Student: Which surface of this DUF4062 domain-containing protein, from Bacteroidota, does the nanobody cover? I have both starting sequences, and residues are numbered sequentially along each chain.

Target: MPAEAPIKIMLSSTVYGNQHNIESLYAILTGYGYKVLCSHKGTIYNIPGKSPEESCLAAVEECDFFLGIIFPYYGSGITHKEFERAVALNKPRGFLAHAHIPFLRTLLKQFMYDGNGDRTSFKLDKKTTVLDSLNVIDMYNLAVGDGKPLDKRIWAQEFTKYEVDGADFVRTQFEDVERFSNDLKALKNGK

Starting nanobody: DVQLVESGGGLVQPGGSLRLSCAASGDISRIPIYGWYRQAPGKQRELVATIRSNGRTDYADSVKGRFTISRDNAKNTVYLQMNSLRPEDTAVYYCNAQQTLWLPPEYGYWGQGTLVTVSS

Folding the sequences together gives this model.
Amino acid sequence: MPAEAPIKIMLSSTVYGNQHNIESLYAILTGYGYKVLCSHKGTIYNIPGKSPEESCLAAVEECDFFLGIIFPYYGSGITHKEFERAVALNKPRGFLAHAHIPFLRTLLKQFMYDGNGDRTSFKLDKKTTVLDSLNVIDMYNLAVGDGKPLDKRIWAQEFTKYEVDGADFVRTQFEDVERFSNDLKALKNGK
Amino acid sequence: DVQLVESGGGLVQPGGSLRLSCAASGDISRIPIYGWYRQAPGKQRELVATIRSNGRTDYADSVKGRFTISRDNAKNTVYLQMNSLRPEDTAVYYCNAQQTLWLPPEYGYWGQGTLVTVSS
Repeated sequence: MPAEAPIKIMLSSTVYGNQHNIESLYAILTGYGYKVLCSHKGTIYNIPGKSPEESCLAAVEECDFFLGIIFPYYGSGITHKEFERAVALNKPRGFLAHAHIPFLRTLLKQFMYDGNGDRTSFKLDKKTTVLDSLNVIDMYNLAVGDGKPLDKRIWAQEFTKYEVDGADFVRTQFEDVERFSNDLKALKNGK
Repeated sequence: DVQLVESGGGLVQPGGSLRLSCAASGDISRIPIYGWYRQAPGKQRELVATIRSNGRTDYADSVKGRFTISRDNAKNTVYLQMNSLRPEDTAVYYCNAQQTLWLPPEYGYWGQGTLVTVSS
């Protein structure tokens, strides 16, 4: 019987303020037998002659599944670019998002976007402790496939406290490696 | 495995109301999303409404304001309350359950369907 290579999961999230959550998630997934590509844990190799950003985007191309976690911190925008690459490649993918994000999206949508779905000039004049940038909402919209028919969107799993709500969801979705492997095969073969 | 059984369909006059039920059983403890779909004769199956495990709902534009999806976790039942029914709502209505958020609904579990006819 041929040996099966471990499923490669790209773990994409901003890290500031969430290092312990990312490390816990890495440990859970690795414990199930997945190969986790995560820049915070150093499992994305720098490619000679490429920037760190290019190496992270290459990891998106390499992975079998892209797992994004959207905290209400935008950071440098690298995570957003990783999401863009995963969507553009139509990678098998799933997302978790802090519950503030879809709430704020609903609240701010009519100010942020016009009737065509394009960004307006609306911006926050001051920093807030709830959301560091409106670009987080743009990233969320990209992840869930805003503008697509409802049956073609990717649903983000919401959490309010990751180590309770988010971690439990991750266990239910990934602990059965055989079921998850079959899900991935179905997605790839439906190309 | 997940089993879904729809009920509550029937014949109703335009402007009337019906409530559809979807009784879920089996490995249902962590279903992230249920949905109602419908298929009219000669047409493709289309999404009507979804409800997530946290209670968040989404609706097709054609039914917004008229239909309400809800969930009773104690009875493991998902409902579709349909008000102000129109002849174009005539279809077989199907319940769907997805065990993962990233597979499309055709890879989830489907009920047998329940017929709704809206006719004067």

Tutor: It covers a greasy patch flanked by charge. On the target, Phe65, Phe169, Phe174, Phe180 and Leu187 offer nonpolar surface, and Trp155 presents a broad aromatic face on a loop. Around them sit Glu158, Asp168, Arg179 and Asp183. The binder's third loop, CDR3, covers most of the greasy part with Leu101, Trp102 and Leu103, while CDR1 and CDR2 gather around Trp155. The structures, and every verdict on binding below, are computed by a structure prediction model scoring the interface; none of it is measured.

Student: Start in CDR2, with Arg52 to Met. Arg52 lies against the target's Trp155, and its side chain hydrogen-bonds to the backbone of Ala156. What happens?

Tutor: The change is computed to be neutral, so the starting design stays the best so far. Met52 still covers Trp155 but loses the hydrogen bond. Perhaps the retained nonpolar contact makes up for that loss.

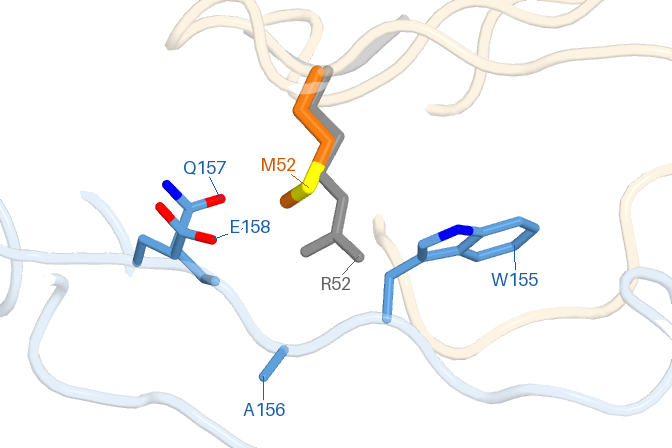
Arg52 (gray) to Met (orange) on the binder, with the target's Trp155, Ala156, Gln157 and Glu158 in blue. These views use one predicted model apiece and draw its polar contacts as dashes; the text follows the consensus of the predictions, so the two can differ.

Student: And Arg52 to Gln, at the same spot and from the same starting contacts?

Tutor: This one is expected to help, and Gln52 is carried forward. Oddly, Gln52 itself only grazes Trp155, Ala156 and Glu158. The gains are nearby: the binder's Pro32 and Gln98 now rest against Trp155. Closer packing around that ring may be what helps, though Thr100 loses its hydrogen bond to Gln173.

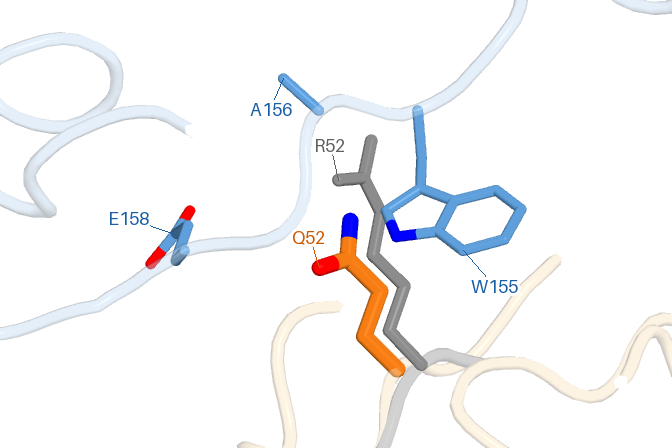
Arg52 to Gln on the binder, beside the target's Trp155, Ala156 and Glu158.

Student: Next, three changes together: Asp58 to Glu, Leu101 to Phe and Leu103 to Ser. Asp58 only brushes the target's Arg153. Leu101 sits among Gly94, Trp155, Phe169, Gln173 and Phe174, with a backbone hydrogen bond to Gln173, and Leu103 covers Asp183 and Leu187.

Tutor: The variant is expected to hurt, so the best design so far is unchanged. Phe101 reaches Leu67, Phe95 and Leu96 but gives up Trp155 and the backbone bond. Ser103 has no lasting contact, and Glu58 merely brushes Tyr140. A likely factor is that serine is too small and polar to replace leucine's greasy contact, but the three changes can't be separated.

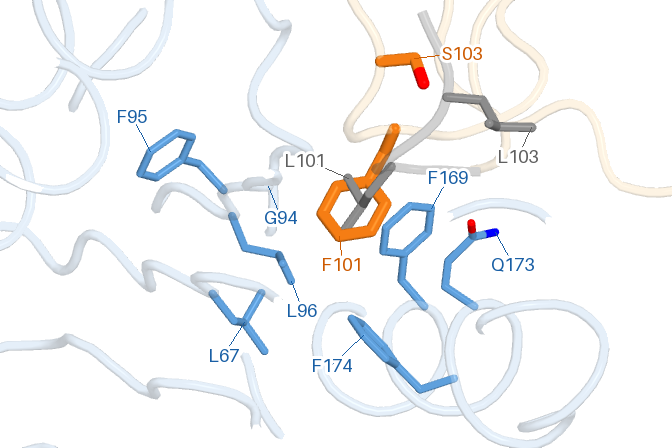
Leu101 to Phe and Leu103 to Ser on the binder, with the target's Leu67, Gly94, Phe95, Leu96, Phe169, Gln173 and Phe174.

Student: What about Arg30 to Lys, Gln52 to Phe and Leu101 to Val? Arg30 touches the target's Thr172 and forms a salt bridge with Glu175, Gln52 grazes Trp155, and Leu101 fills the greasy pocket just described.

Tutor: Together they are computed to be strongly unfavorable, and none is kept. The binder shifts in its predicted pose. Phe52 does gain a firm contact with Trp155, but Lys30 loses the salt bridge, and Val101 keeps Trp155, Phe169 and the backbone bond while losing Gly94, Gln173 and Phe174. Valine's shorter side chain probably fills less of the pocket. How much each change costs is unknown.

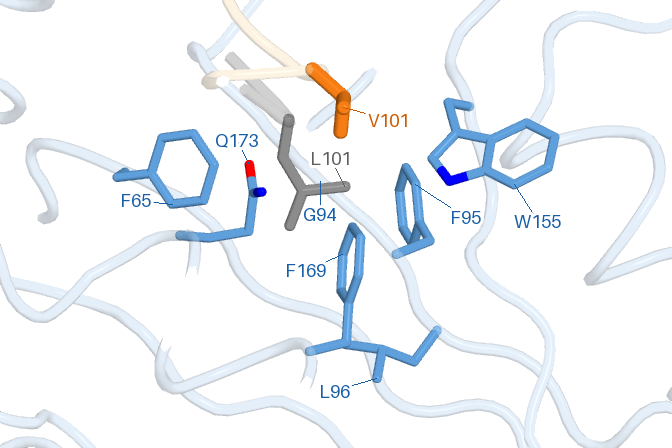
Leu101 to Val on the binder, with the target's Phe65, Gly94, Phe95, Leu96, Trp155, Phe169 and Gln173.

Student: Now Gln52 to Thr with Gln99 to Leu. Gln52 has only its light touch near Trp155, and Gln99 holds the target's Gln173 through a backbone hydrogen bond.

Tutor: The pair is expected to hurt, so both glutamines stay. The contacts don't readily explain it. Thr52 rests on Trp155, Leu99 keeps the backbone bond, and Asp58 even gains a salt bridge with Arg153. Against that, the pose shifts, and Pro32 and Gln98 let go of Trp155.

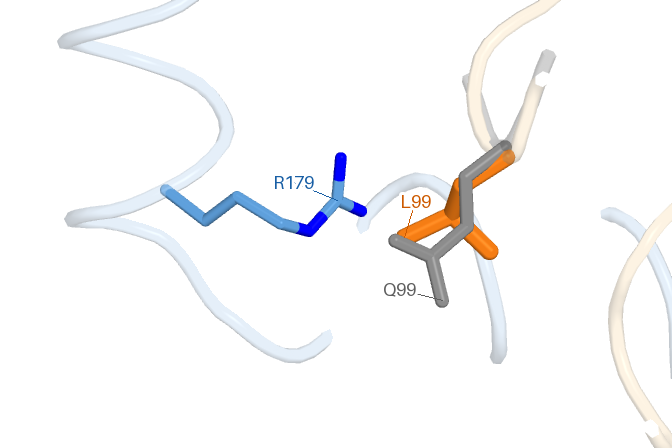
Gln99 to Leu on the binder, facing the target's Arg179.

Student: Tyr107 to Leu, then, alone. Tyr107 lies against the target's Leu187, near the end of CDR3.

Tutor: It is computed to be unfavorable, and Tyr107 remains. Leu107 contacts Asp183 instead of Leu187, and the pose moves. Thr100 regains a hydrogen bond to Gln173, but Pro32 and Gln98 again leave Trp155, which may account for the loss.

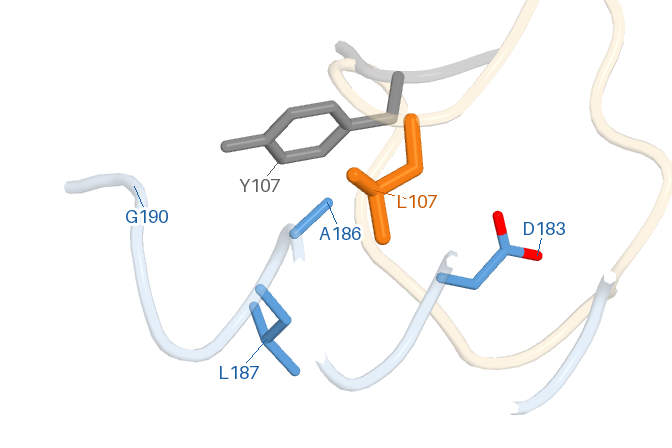
Tyr107 to Leu on the binder, with the target's Asp183, Ala186, Leu187 and Gly190.

Student: Consider Ser53 to Tyr, Trp102 to Met and Leu103 to Ser. Ser53 just meets the target's Gln157. Trp102 spans Phe65, Gln173, Phe174, Phe180 and Asp183, with a hydrogen bond to Asp183, and Leu103 covers Asp183 and Leu187.

Tutor: This variant is expected to hurt badly, and the best design so far stands. Tyr53 makes fuller contact with Gln157. Met102 still reaches Phe65, Phe180 and Asp183, and adds Leu184 and Leu187, but it drops Gln173, Phe174 and the hydrogen bond. Ser103 again holds nothing. Losing a large aromatic and a greasy leucine together plausibly weakens the core, though their shares can't be told apart.

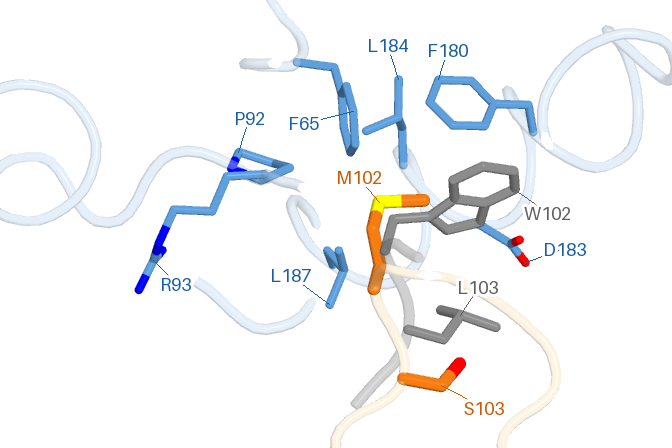
Trp102 to Met and Leu103 to Ser on the binder, with the target's Phe65, Pro92, Arg93, Phe180, Asp183, Leu184 and Leu187.

Student: Then Pro32 to Tyr, Tyr59 to Val and Leu101 to Tyr. Pro32 touches the target's Trp155 and Phe169, Tyr59 touches nothing steadily, and Leu101 has its usual pocket and backbone bond.

Tutor: The combination is computed to be strongly unfavorable, so nothing carries over. Tyr32 adds Gln173 to its contacts, and Val59 remains idle. The side chain of Tyr101 hydrogen-bonds to the backbone of Phe95, yet residue 101 loses Phe174 and its own backbone bond to Gln173. A bulkier, more polar side chain may suit that pocket poorly, but Tyr32 could also contribute.

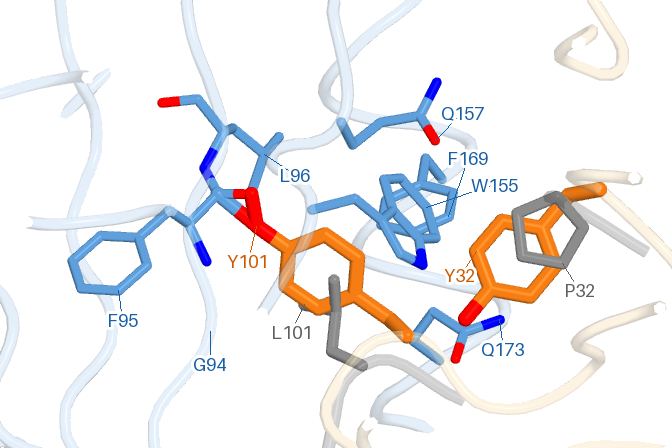
Pro32 to Tyr and Leu101 to Tyr on the binder, with the target's Gly94, Phe95, Leu96, Trp155, Gln157, Phe169 and Gln173.

Student: Tyr107 to Leu comes back, now with Ile33 to Leu and Thr100 to Asn. Ile33 rests on the target's Trp155, Thr100 grazes Trp155, Gln173, Arg179 and Asp183, and Tyr107 lies on Leu187.

Tutor: In this company it is expected to help, and all three changes are carried forward. Leu33 keeps Trp155, and Leu107 contacts Asp183. The side chain of Asn100 now hydrogen-bonds to both the backbone and the side chain of Gln173. Those bonds are a plausible source of the gain, but Leu33 was never tried alone, so the credit stays shared.

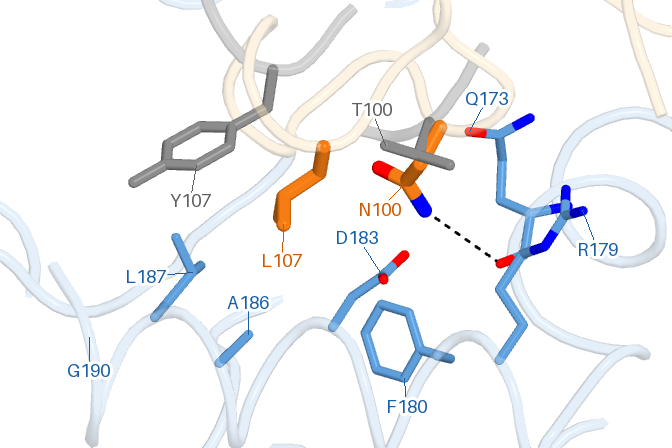
Thr100 to Asn and Tyr107 to Leu on the binder, with the target's Gln173, Arg179, Phe180, Asp183, Ala186, Leu187 and Gly190.

Student: Does the earlier pair, Gln52 to Thr and Gln99 to Leu, behave differently on this new background? Gln52 now rests on the target's Trp155, and Gln99 on Arg179.

Tutor: Yes: here the pair is computed to be favorable, and both changes are kept. Thr52 and Leu99 hold the same partners as the glutamines did. Around them, Thr50 hydrogen-bonds to Trp155, Arg56 lies against that ring, and Asp58 reaches Leu150. These added contacts may explain the gain, and they show how much a change depends on its background.

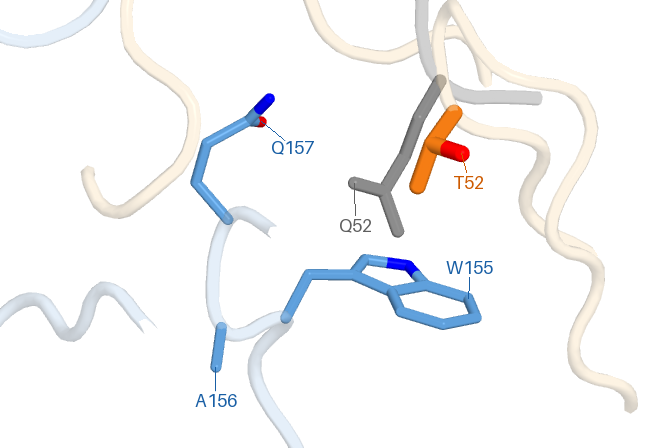
Gln52 to Thr on the binder, with the target's Trp155, Ala156 and Gln157.

Student: Try Thr52 to Gln, Asn54 to Ser and Asn100 to Ser. Thr52 covers the target's Trp155, Asn54 skims Glu158, and Asn100 has its two hydrogen bonds to Gln173.

Tutor: The variant is expected to hurt badly, and the best design so far keeps all three residues. Gln52 still covers Trp155 and Ser54 still skims Glu158, but Ser100 retains only the bond to the side chain of Gln173. Arg56 also leaves Trp155, and Asp58 leaves Leu150. The lost hydrogen bond probably matters, without being shown to be the sole cause.

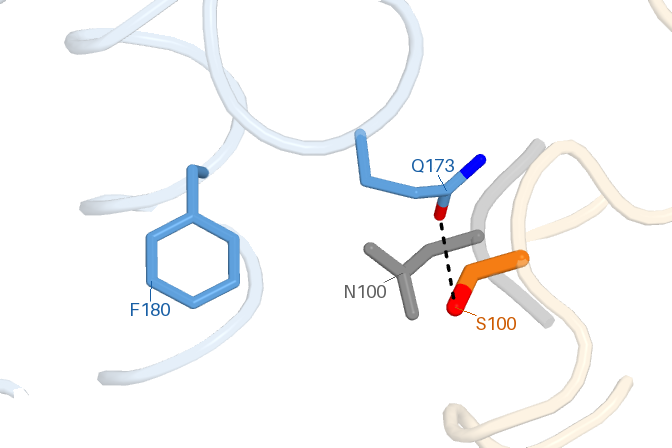
Asn100 to Ser on the binder, with the target's Gln173 and Phe180.

Student: Suppose three adopted positions go back: Thr52 to Gln, Leu99 to Gln and Leu107 to Tyr. They touch the target's Trp155, Arg179, and Asp183 with Leu187, respectively.

Tutor: That is computed to be strongly unfavorable, so the adopted residues stay. Tyr107 actually gains contacts, including a side-chain hydrogen bond to the backbone of Leu187, and Gln99 makes a backbone bond to Gln173. Meanwhile the pose shifts, and Thr50 and Arg56 lose Trp155. That loss may outweigh the local gains.

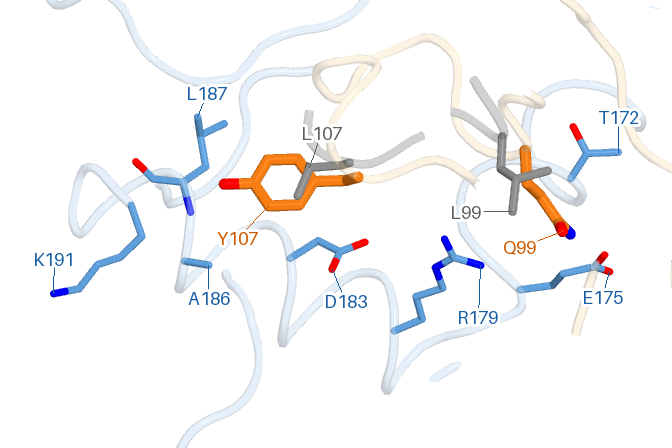
Leu99 to Gln and Leu107 to Tyr on the binder, with the target's Thr172, Glu175, Arg179, Asp183, Ala186, Leu187 and Lys191.

Student: How about Arg30 to His with Asn100 to Pro? Arg30 has Thr172 and its salt bridge to Glu175 on the target, and Asn100 has its two bonds to Gln173.

Tutor: The pair is expected to hurt badly and is not adopted. His30 turns to Arg179 and Gln173 in a shifted pose, without the salt bridge. Pro100 only skims Gln173. Proline's side chain cannot hydrogen-bond, a likely part of the loss, though His30 may share it.

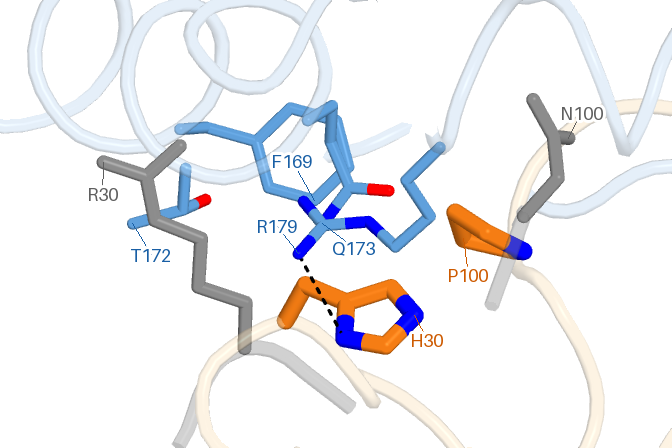
Arg30 to His and Asn100 to Pro, with the old binder laid onto the new pose, beside the target's Phe169, Thr172, Gln173 and Arg179.

Student: Leu101 to Lys is a single change. Leu101 now touches the target's Trp155, Gln157 and Phe169, and keeps its backbone bond to Gln173.

Tutor: It is computed to be strongly unfavorable, and Leu101 stays. The model no longer settles on a trustworthy placement, so new contacts can't be read. Putting a positive charge into a greasy pocket is the probable problem, and with no other change present, the predicted loss belongs to this one.

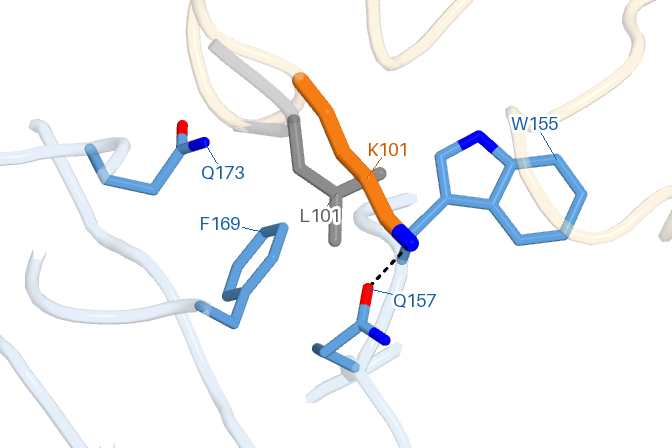
Leu101 to Lys on the binder, with the target's Trp155, Gln157, Phe169 and Gln173.

Student: And Asn54 to Ser by itself, where Asn54 only skims the target's Glu158?

Tutor: It is expected to make almost no difference, so Asn54 is simply retained. Ser54 loses even that light touch, which was probably worth little.

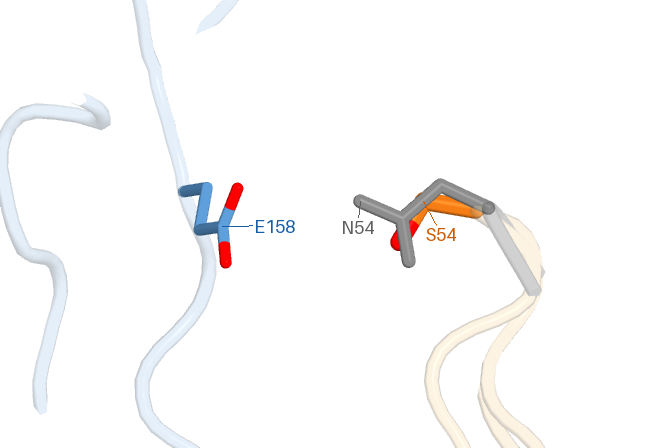
Asn54 to Ser on the binder, near the target's Glu158.

Student: What of Asn100 to Arg with Pro104 to Tyr? Asn100 holds the target's Gln173 twice, and Pro104 rests on Leu187.

Tutor: Together they are computed to be strongly unfavorable, and neither is kept. Arg100 gains a salt bridge with Asp183 and still bonds to the backbone of Gln173, but it crowds Arg179, a like charge. Tyr104 finds no steady contact. Charge repulsion may contribute, as may the loss at 104.

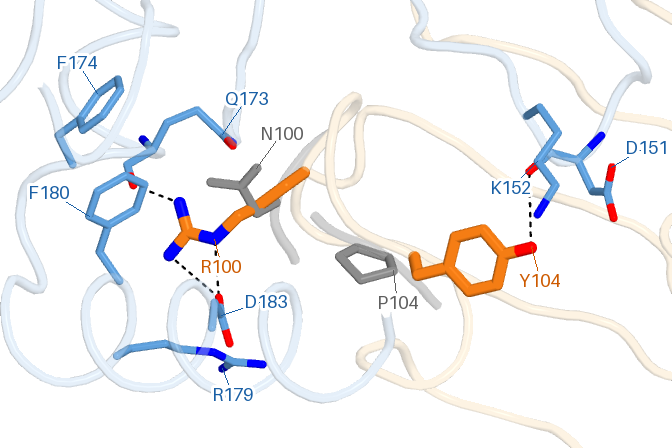
Asn100 to Arg and Pro104 to Tyr on the binder, with the target's Asp151, Lys152, Gln173, Phe174, Arg179, Phe180 and Asp183.

Student: So which design is best overall?

Tutor: The one carrying Leu33, Thr52, Leu99, Asn100 and Leu107, predicted to be far better than the start.

Final nanobody: DVQLVESGGGLVQPGGSLRLSCAASGDISRIPLYGWYRQAPGKQRELVATITSNGRTDYADSVKGRFTISRDNAKNTVYLQMNSLRPEDTAVYYCNAQLNLWLPPELGYWGQGTLVTVSS

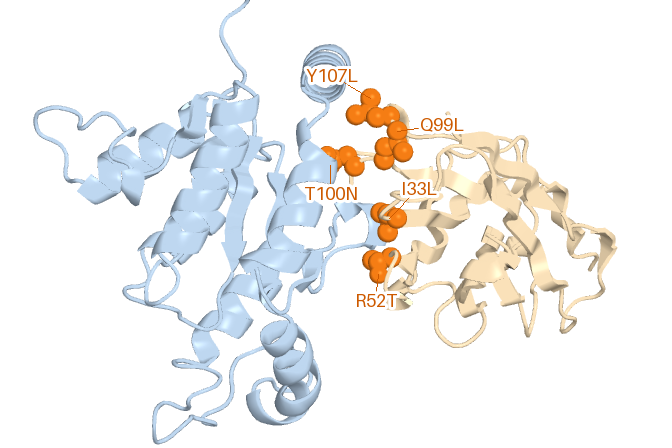
The whole final complex, with the target pale blue, the binder pale orange and the side chains that differ from the start as orange spheres.

Student: What, then, does this target want from a binder?

Tutor: The predictions favor a greasy CDR3 core. Leu101 is the clearest case: lysine alone is computed to ruin it, and valine, phenylalanine and tyrosine appear only in losing combinations. They also favor a large aromatic at 102, spread over Phe65, Phe169 and Phe174, and a leucine at 103 against Phe180 and Asp183, though the evidence for both comes from combined changes.

At 100, they favor a small polar side chain that can bond twice to Gln173; serine, proline and arginine all sit in losing groups. At 30, arginine pairs with Glu175, and neither lysine nor histidine kept that pairing.

Around Trp155, the aim is close cover from CDR1 and CDR2. Position 52 accepts several side chains, but its best choice depends on the background, as do 99 and 107, where leucine pays off only in the later designs. Position 54 matters little. What to avoid is charge in the greasy pocket, serine at 103, and judging a change apart from the design around it.